# Mutating a minibinder against a DUF86 domain-containing protein

The target is a DUF86 domain-containing protein from the Patescibacteria group.

Target sequence: MQVQQKERPALQSILFSLNEVIAALSALAEINKLHAEIREMNSVQRENLVLRAETVVTLVGATRDYFCIRIANLFDKRKDIHSLKKYFRGDAIDKLEKHAITVAAIKARHNNIAHMGKIYTKWPEIDDILAATDLKELLEGIRLGILINR

Starting binder sequence: MSKEQWKLIKFFLLEQKSTVKEQLEEAEKIPDPEEREELIEALEEGIDNLEEAIEQVEIQINS

Folding the sequences together gives this model.
Amino acid sequence: MQVQQKERPALQSILFSLNEVIAALSALAEINKLHAEIREMNSVQRENLVLRAETVVTLVGATRDYFCIRIANLFDKRKDIHSLKKYFRGDAIDKLEKHAITVAAIKARHNNIAHMGKIYTKWPEIDDILAATDLKELLEGIRLGILINR
Amino acid sequence: MSKEQWKLIKFFLLEQKSTVKEQLEEAEKIPDPEEREELIEALEEGIDNLEEAIEQVEIQINS
Repeated sequence: MQVQQKERPALQSILFSLNEVIAALSALAEINKLHAEIREMNSVQRENLVLRAETVVTLVGATRDYFCIRIANLFDKRKDIHSLKKYFRGDAIDKLEKHAITVAAIKARHNNIAHMGKIYTKWPEIDDILAATDLKELLEGIRLGILINR
Repeated sequence: MSKEQWKLIKFFLLEQKSTVKEQLEEAEKIPDPEEREELIEALEEGIDNLEEAIEQVEIQINS
């Protein structure tokens, strides 16, 4: 019972992180679709855009970066960070941790810190992220499992 | 895209701007002046791009 009260802030933090990862993935898909649509526009169509094409490139990059940071945080081992494996166990969690996109996101977050502020990073490719339907299913299944058993 | 999705994207952009500003602070500590100047210029360009994107996203939110 005291453990339940202590765990509620951690549970809320983890659910927030899962929601943010899933929301970022959905937003990335929509922004990438917008980017593809803009690339097919002629010059007249582009002049009528409220949103400039260069801005869409920035949106795609920033959204991917945010997604990668949030997914890496789910497996952050630092003592002061609420991470998925500190509170939950299961095959889906192990599969998510070992997923190629998750592994690449963890490495990219580390490389950004280790490179002393260099902008260029080895983030996972956006097309690979969006093609990974098993990743999306793992994230949604873990969230549902936590919500049901909370 | 809905206004709620634009607000979420604005939040992502603001978080990335904060990250680039932290990288800029670390870049100023690089001892080699050529490497330092090159990286600072790239990071400042990144901030400018993020600020322009935030402005355009705010237009979508407020339209």

All structures and outcomes here are computed predictions, plausible but unverified by experiment.

## Round 1

Binder Gln60, on helix 2, only grazes target Val50 and Leu51. Is Q60L predicted to be beneficial, detrimental or neutral?

Result: Highly beneficial, and the variant becomes the parent sequence on which further mutations are made. Leu60 packs against both target loop residues, probably because its branched, nonpolar side chain fits their greasy surface.

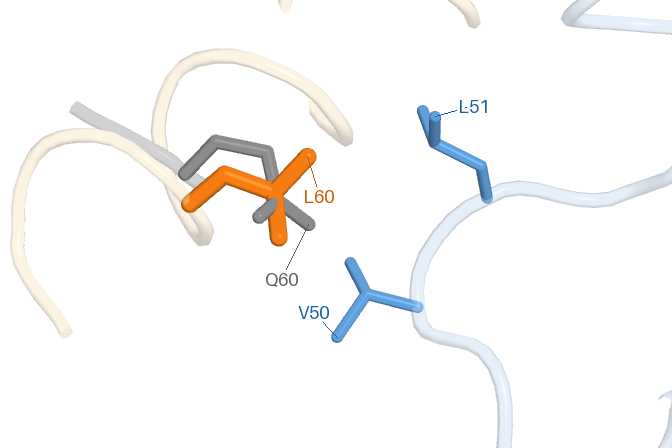
Q60L, with the old side chain in gray, the new one in orange, and target Val50 and Leu51 in blue. Dashes in these pictures mark polar contacts in a single prediction; the text follows the consensus of the predictions, so the two can differ.

## Round 2

Binder Phe12 contacts target Ala24, Ala27, Thr63 and Tyr66. Binder Gln56 hydrogen-bonds to target Thr55 and the Arg52 backbone, while binder Ile59 meets target Val50. What are F12D, Q56V and I59G together likely to do to binding?

Result: Likely diminish it greatly. No reliable bound structure emerges. Losing both nonpolar packing and hydrogen bonds may be responsible, but no single mutation can be blamed.

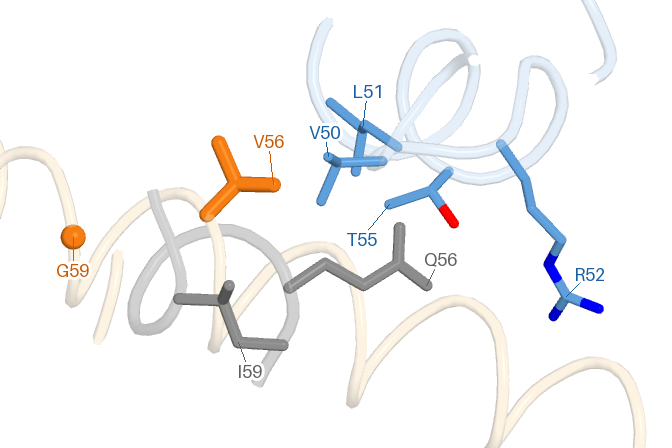
Q56V and I59G beside target Val50, Leu51, Arg52 and Thr55.

## Round 3

Besides its hydrogen bonds, binder Gln56 rests against target Leu51 and Thr55. Is it correct that Q56E is predicted to outperform the parent sequence?

Result: Incorrect; performance is on par, so the parent sequence stays. Glu56 keeps both hydrogen bonds and adds a salt bridge to target Arg52 but loses Leu51, changes that may cancel out.

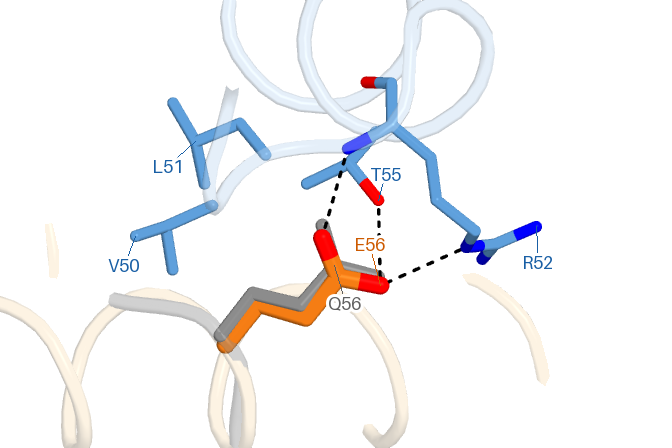
Q56E beside target Leu51, Arg52 and Thr55.

## Round 4

Binder Phe12, on helix 1, lies against target Ala24, Ala27, Thr63 and Tyr66. Does F12L tend to improve or spoil predicted binding?

Result: It seems to do neither and is not kept. Leu12 retains target Thr63 and Tyr66 and trades the two alanines for Ala62, suggesting that an aromatic ring is dispensable here.

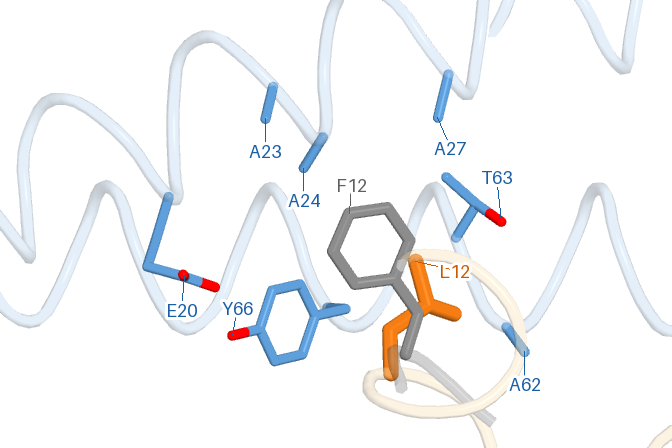
F12L among target Ala24, Ala27, Ala62, Thr63 and Tyr66.

## Round 5

Binder Met1, Ile9 and Val57 touch target Glu30, Ile31 and Leu59, respectively. Which prediction fits M1K, I9Y and V57N together: beneficial, detrimental or neutral?

Result: Severely detrimental. The binder cannot be placed with confidence. A bulky tyrosine and a polar asparagine may disrupt nonpolar contacts, though the three effects cannot be separated.

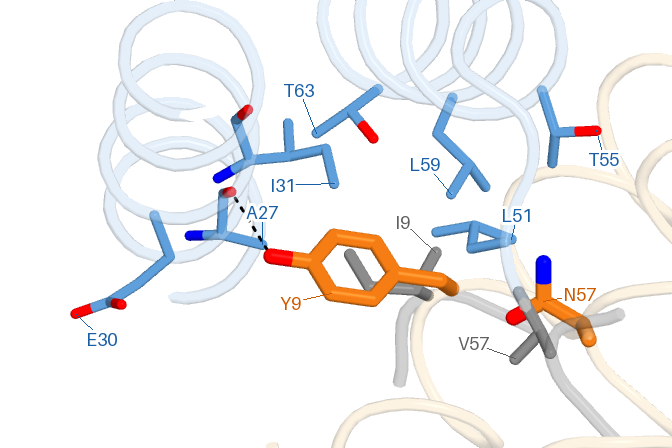
I9Y and V57N near target Glu30, Ile31 and Leu59.

## Round 6

Binder Gln23 contacts target Met116, binder Leu43 has no stable partner on the target, and binder Leu50 skims target Thr58 and Ala62. What are Q23N, L43Q and L50I likely to do to binding?

Result: Likely nothing, and none is kept. Asn23 only brushes target Met116, Ile50 skims target Thr58, and Gln43 stays unengaged. Binder Met1 gains target Ile31, perhaps offsetting the small losses.

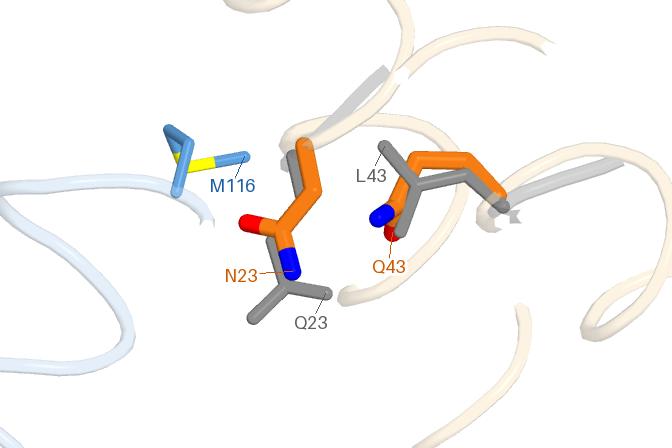
Q23N and L43Q with target Met116.

## Round 7

Binder Gln56 touches target Leu51 and hydrogen-bonds to Thr55 and the Arg52 backbone. Is it correct to expect Q56M to bind better than the parent sequence?

Result: Incorrect; it is predicted to underperform badly, with no dependable binding arrangement. Methionine cannot reproduce the hydrogen bonds that glutamine and glutamate both make, which probably anchor helix 2.

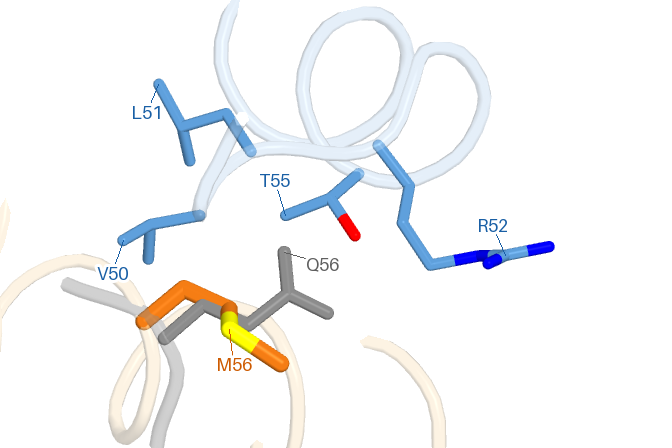
Q56M beside target Leu51, Arg52 and Thr55.

## Round 8

Binder Leu60 nestles against target Val50 and Leu51. Would L60M tend to improve or spoil modelled binding?

Result: It tends to spoil it. Met60 reaches the same two residues, so the contacts alone do not explain the loss. Its unbranched side chain may fit less snugly.

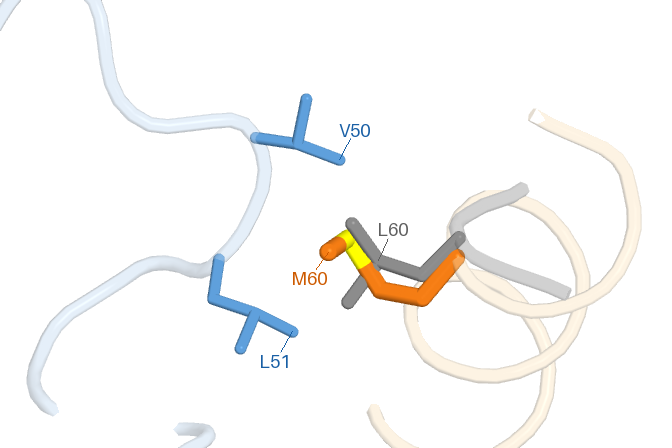
L60M beside target Val50 and Leu51.

## Round 9

The parent sequence still has Leu60 against target Val50 and Leu51. Choose one label for the predicted effect of L60F: beneficial, detrimental or neutral?

Result: Strongly detrimental. Phe60 keeps both partners. Among other shifts, binder Gln16 leaves target Asp65 and hydrogen-bonds to the Ala62 backbone. The ring may be too bulky, nudging the whole binder.

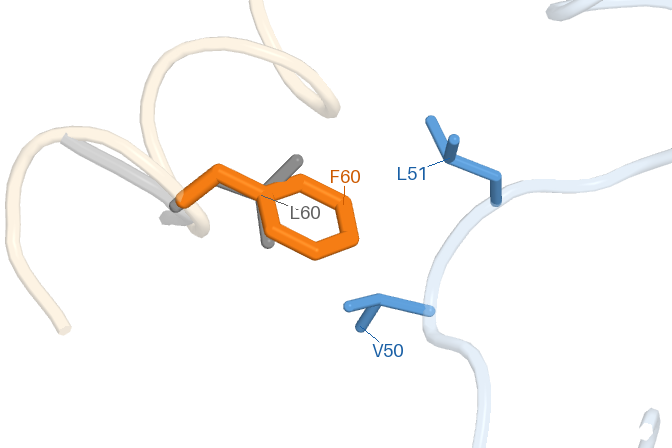
L60F beside target Val50 and Leu51.

## Round 10

Binder Phe11 grazes target Glu20 and Tyr66, binder Leu43 makes no lasting target contact, and binder Leu60 meets target Val50 and Leu51. What are F11L, L43M and L60F likely to do to binding?

Result: Likely diminish it sharply. Leu11 disengages, Met43 reaches target Met116, and Phe60 keeps its partners. Binder Glu15 gains a salt bridge to target Arg70. L60F, very costly alone, could account for the drop.

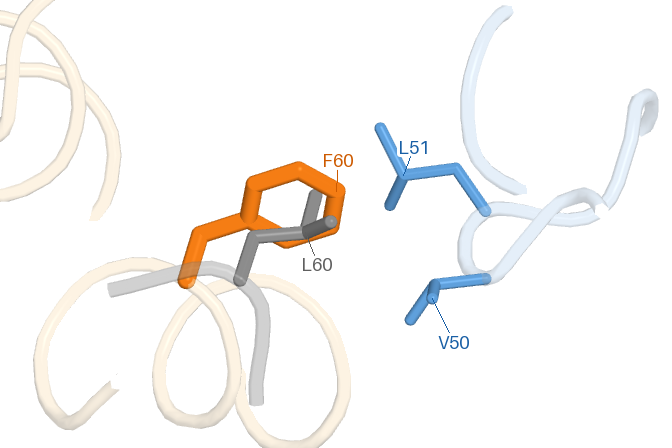
L60F with target Val50 and Leu51.

## Round 11

Binder Leu60 covers target Val50 and Leu51. Is it correct that L60E outperforms the parent sequence in predicted binding?

Result: Incorrect; it underperforms. Like the original glutamine, Glu60 makes only glancing contact, probably because this nonpolar patch offers a charged group little.

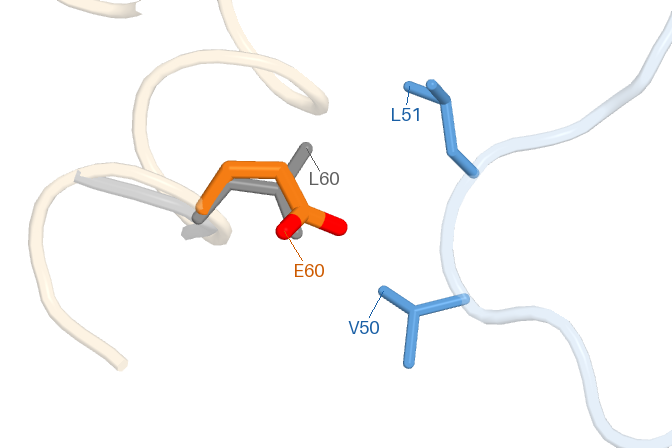
L60E beside target Val50 and Leu51.

## Round 12

Binder Gln16, on helix 1, contacts target Ala62, Asp65 and Tyr66. Is Q16W expected to improve or spoil binding?

Result: It is expected to spoil it. Trp16 keeps target Asp65 but exchanges Ala62 and Tyr66 for Ile69 and Ile113. The large ring may not fit where glutamine sits.

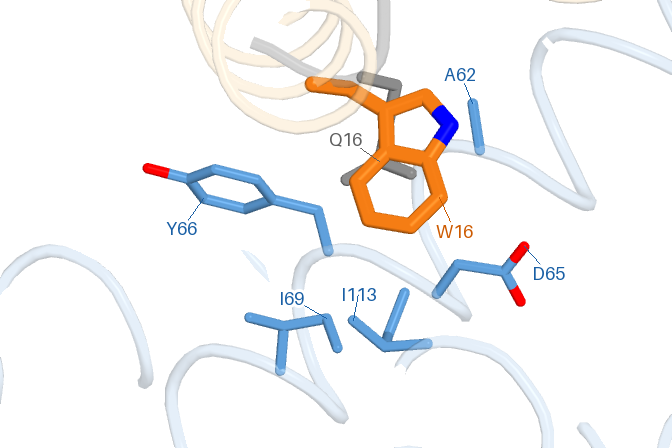
Q16W among target Ala62, Asp65, Tyr66, Ile69 and Ile113.

## Round 13

Binder Gln23, on helix 1, leans on target Met116. Is the computed effect of Q23L beneficial, detrimental or neutral?

Result: Detrimental. Leu23 hardly reaches Met116. Asparagine also loosens this contact in round 6, alongside other mutations and without a net penalty, so the cause is unclear.

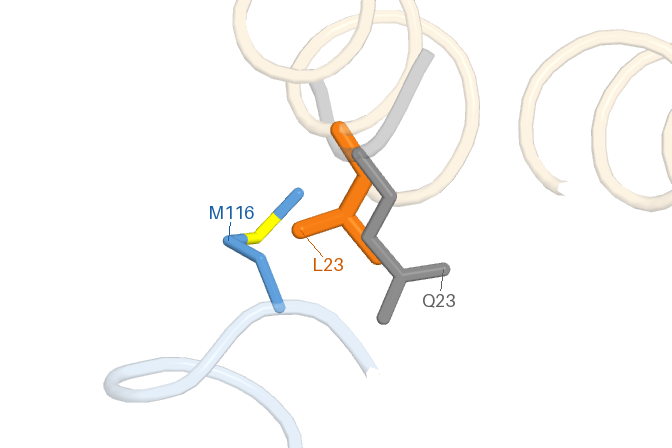
Q23L beside target Met116.

## Round 14

Binder Phe12 sits against target Ala24, Ala27, Thr63 and Tyr66. What is F12M likely to do to binding?

Result: Likely enhance it, and F12M joins the parent sequence. Met12 keeps all those partners except Thr63. No added contact explains the gain, but a flexible nonpolar chain may settle more easily between the target helices.

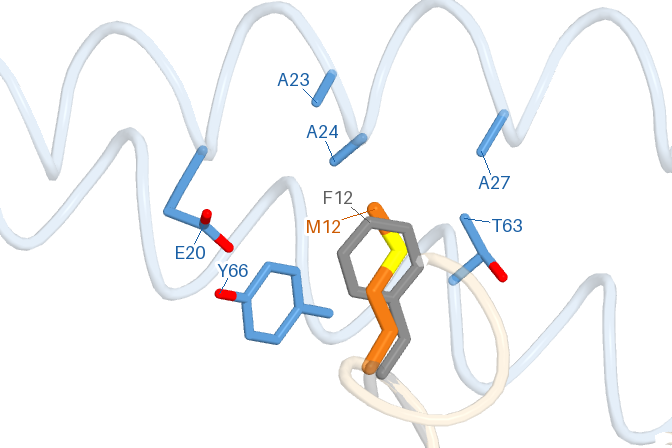
F12M among target Ala24, Ala27, Thr63 and Tyr66.

## Round 15

Binder Leu8 touches target Ala23, binder Leu39 touches target Met116, and binder Glu44 has no regular target partner. Is it correct that L8F, L39M and E44K together are predicted to outperform the parent sequence?

Result: Correct, and all three are carried forward. Phe8 spans target Ala23, Ala24, Ala27 and Tyr66, Met39 keeps Met116, and Lys44 remains unengaged. Binder Met12 moves from target Ala24 and Ala27 to Ala62, while binder Phe11 settles onto target Phe16 and Glu20. Broader coverage by helix 1 may explain the gain, though no mutation is tested alone.

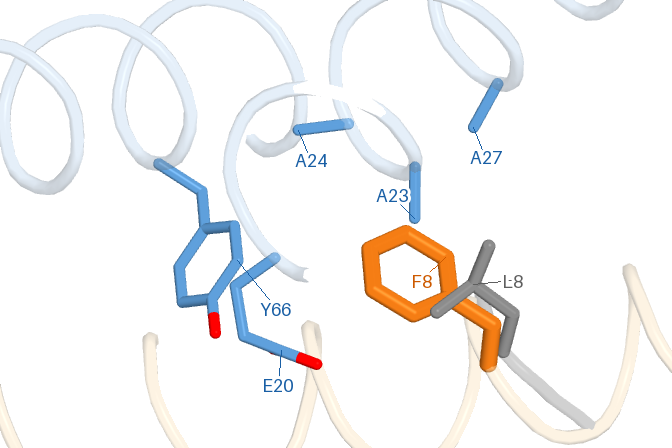
L8F among target Ala23, Ala24, Ala27 and Tyr66.

## Round 16

Binder Met1 contacts target Glu30, binder Phe11 contacts target Phe16 and Glu20, and binder Leu60 contacts target Val50 and Leu51. Do M1F, F11L and L60F tend to improve or spoil predicted binding?

Result: They tend to spoil it severely. Phe1 adds target Ile31, Leu11 loses both partners, and Phe60 keeps its own, while binder Ile59 leaves target Val50. L60F is again a plausible cause, though the others may contribute.

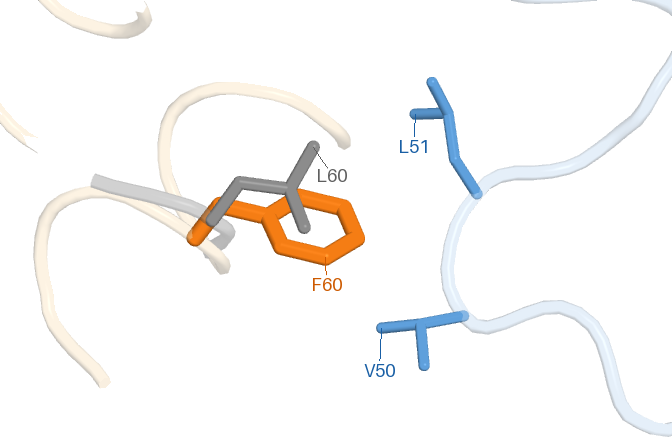
L60F next to target Val50 and Leu51.

## Round 17

Binder Gln56 now packs against target Leu51, Arg52 and Thr55, with both hydrogen bonds intact. In this parent sequence, is Q56E predicted to be beneficial, detrimental or neutral?

Result: Neutral, so glutamine stays. Glu56 again preserves the hydrogen bonds, forms a salt bridge with target Arg52 and loses Leu51. Hydrogen bonding seems to matter more than charge.

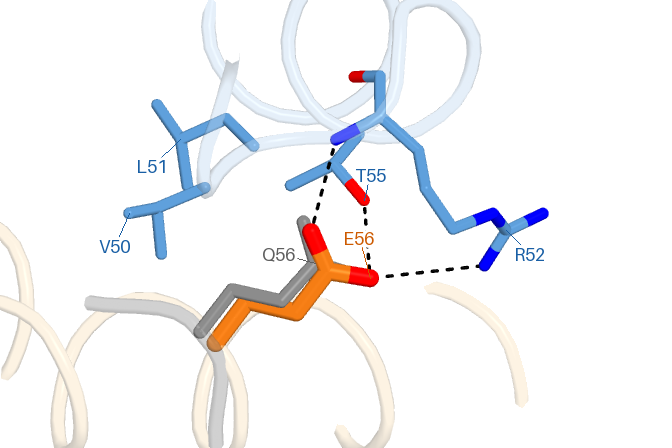
Q56E next to target Leu51, Arg52 and Thr55.

## Round 18

Binder Val57, on helix 2, lightly brushes target Leu51 and Leu59. What is V57W likely to do to binding?

Result: Likely diminish it. Trp57 presses on both leucines, but binder Trp6, Met39 and Ile59 lose target Leu51, Met116 and Val50, respectively. The extra bulk may pry other parts of the interface apart.

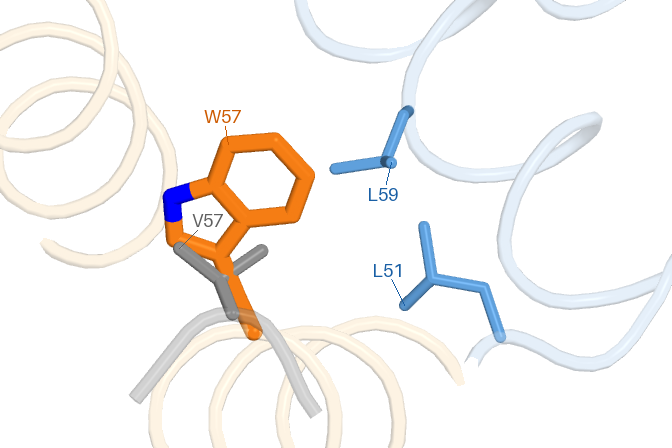
V57W beside target Leu51 and Leu59.

## Round 19

Binder Glu52 forms a salt bridge with target Arg52 in the starting design but has no persistent target contact in the parent sequence. Is it correct to expect better binding from E52T?

Result: Incorrect; predicted performance is on par, and glutamate stays. Thr52 only skims target Arg52 and Thr55, suggesting that this position contributes little.

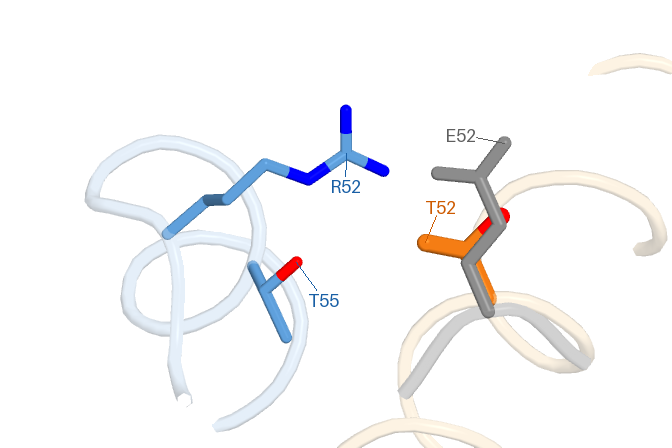
E52T beside target Arg52 and Thr55.

## What the predictions favor

The best design comes from round 15. It carries L8F, F12M, L39M, E44K and Q60L and is predicted to bind far better than the start.

Final binder sequence: MSKEQWKFIKFMLLEQKSTVKEQLEEAEKIPDPEEREEMIEALKEGIDNLEEAIEQVEILINS

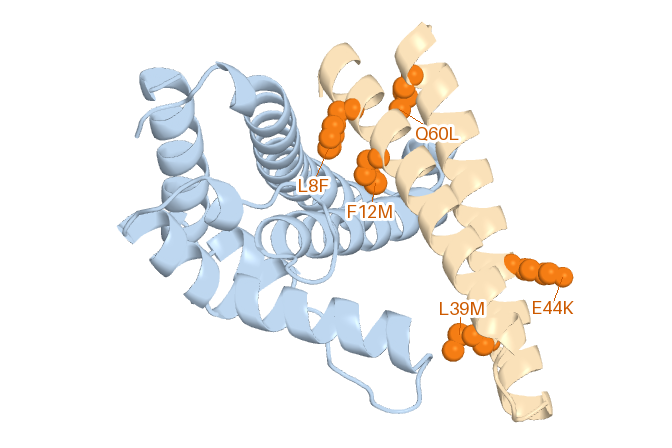
The final complex, with the target in pale blue, the binder in pale orange and the mutated side chains as orange spheres.

On binder helix 2, the predictions favor leucine at position 60 against target Val50 and Leu51. Shape appears to matter as well as nonpolar character, since methionine, phenylalanine, glutamine and glutamate all fare worse. At binder position 56, they favor glutamine or glutamate, hydrogen-bonded to target Thr55 and the Arg52 backbone.

On binder helix 1, they favor nonpolar coverage of the target's alanine-rich surface and Tyr66. Methionine is the best residue tried at position 12. Binder Phe8 and Phe11 extend that coverage, although their individual contributions are not isolated.

The predictions argue most strongly against phenylalanine at binder position 60 and methionine at 56, and also against tryptophan at 16 or 57 and leucine at 23. A larger side chain can gain local contacts while costing others across the interface.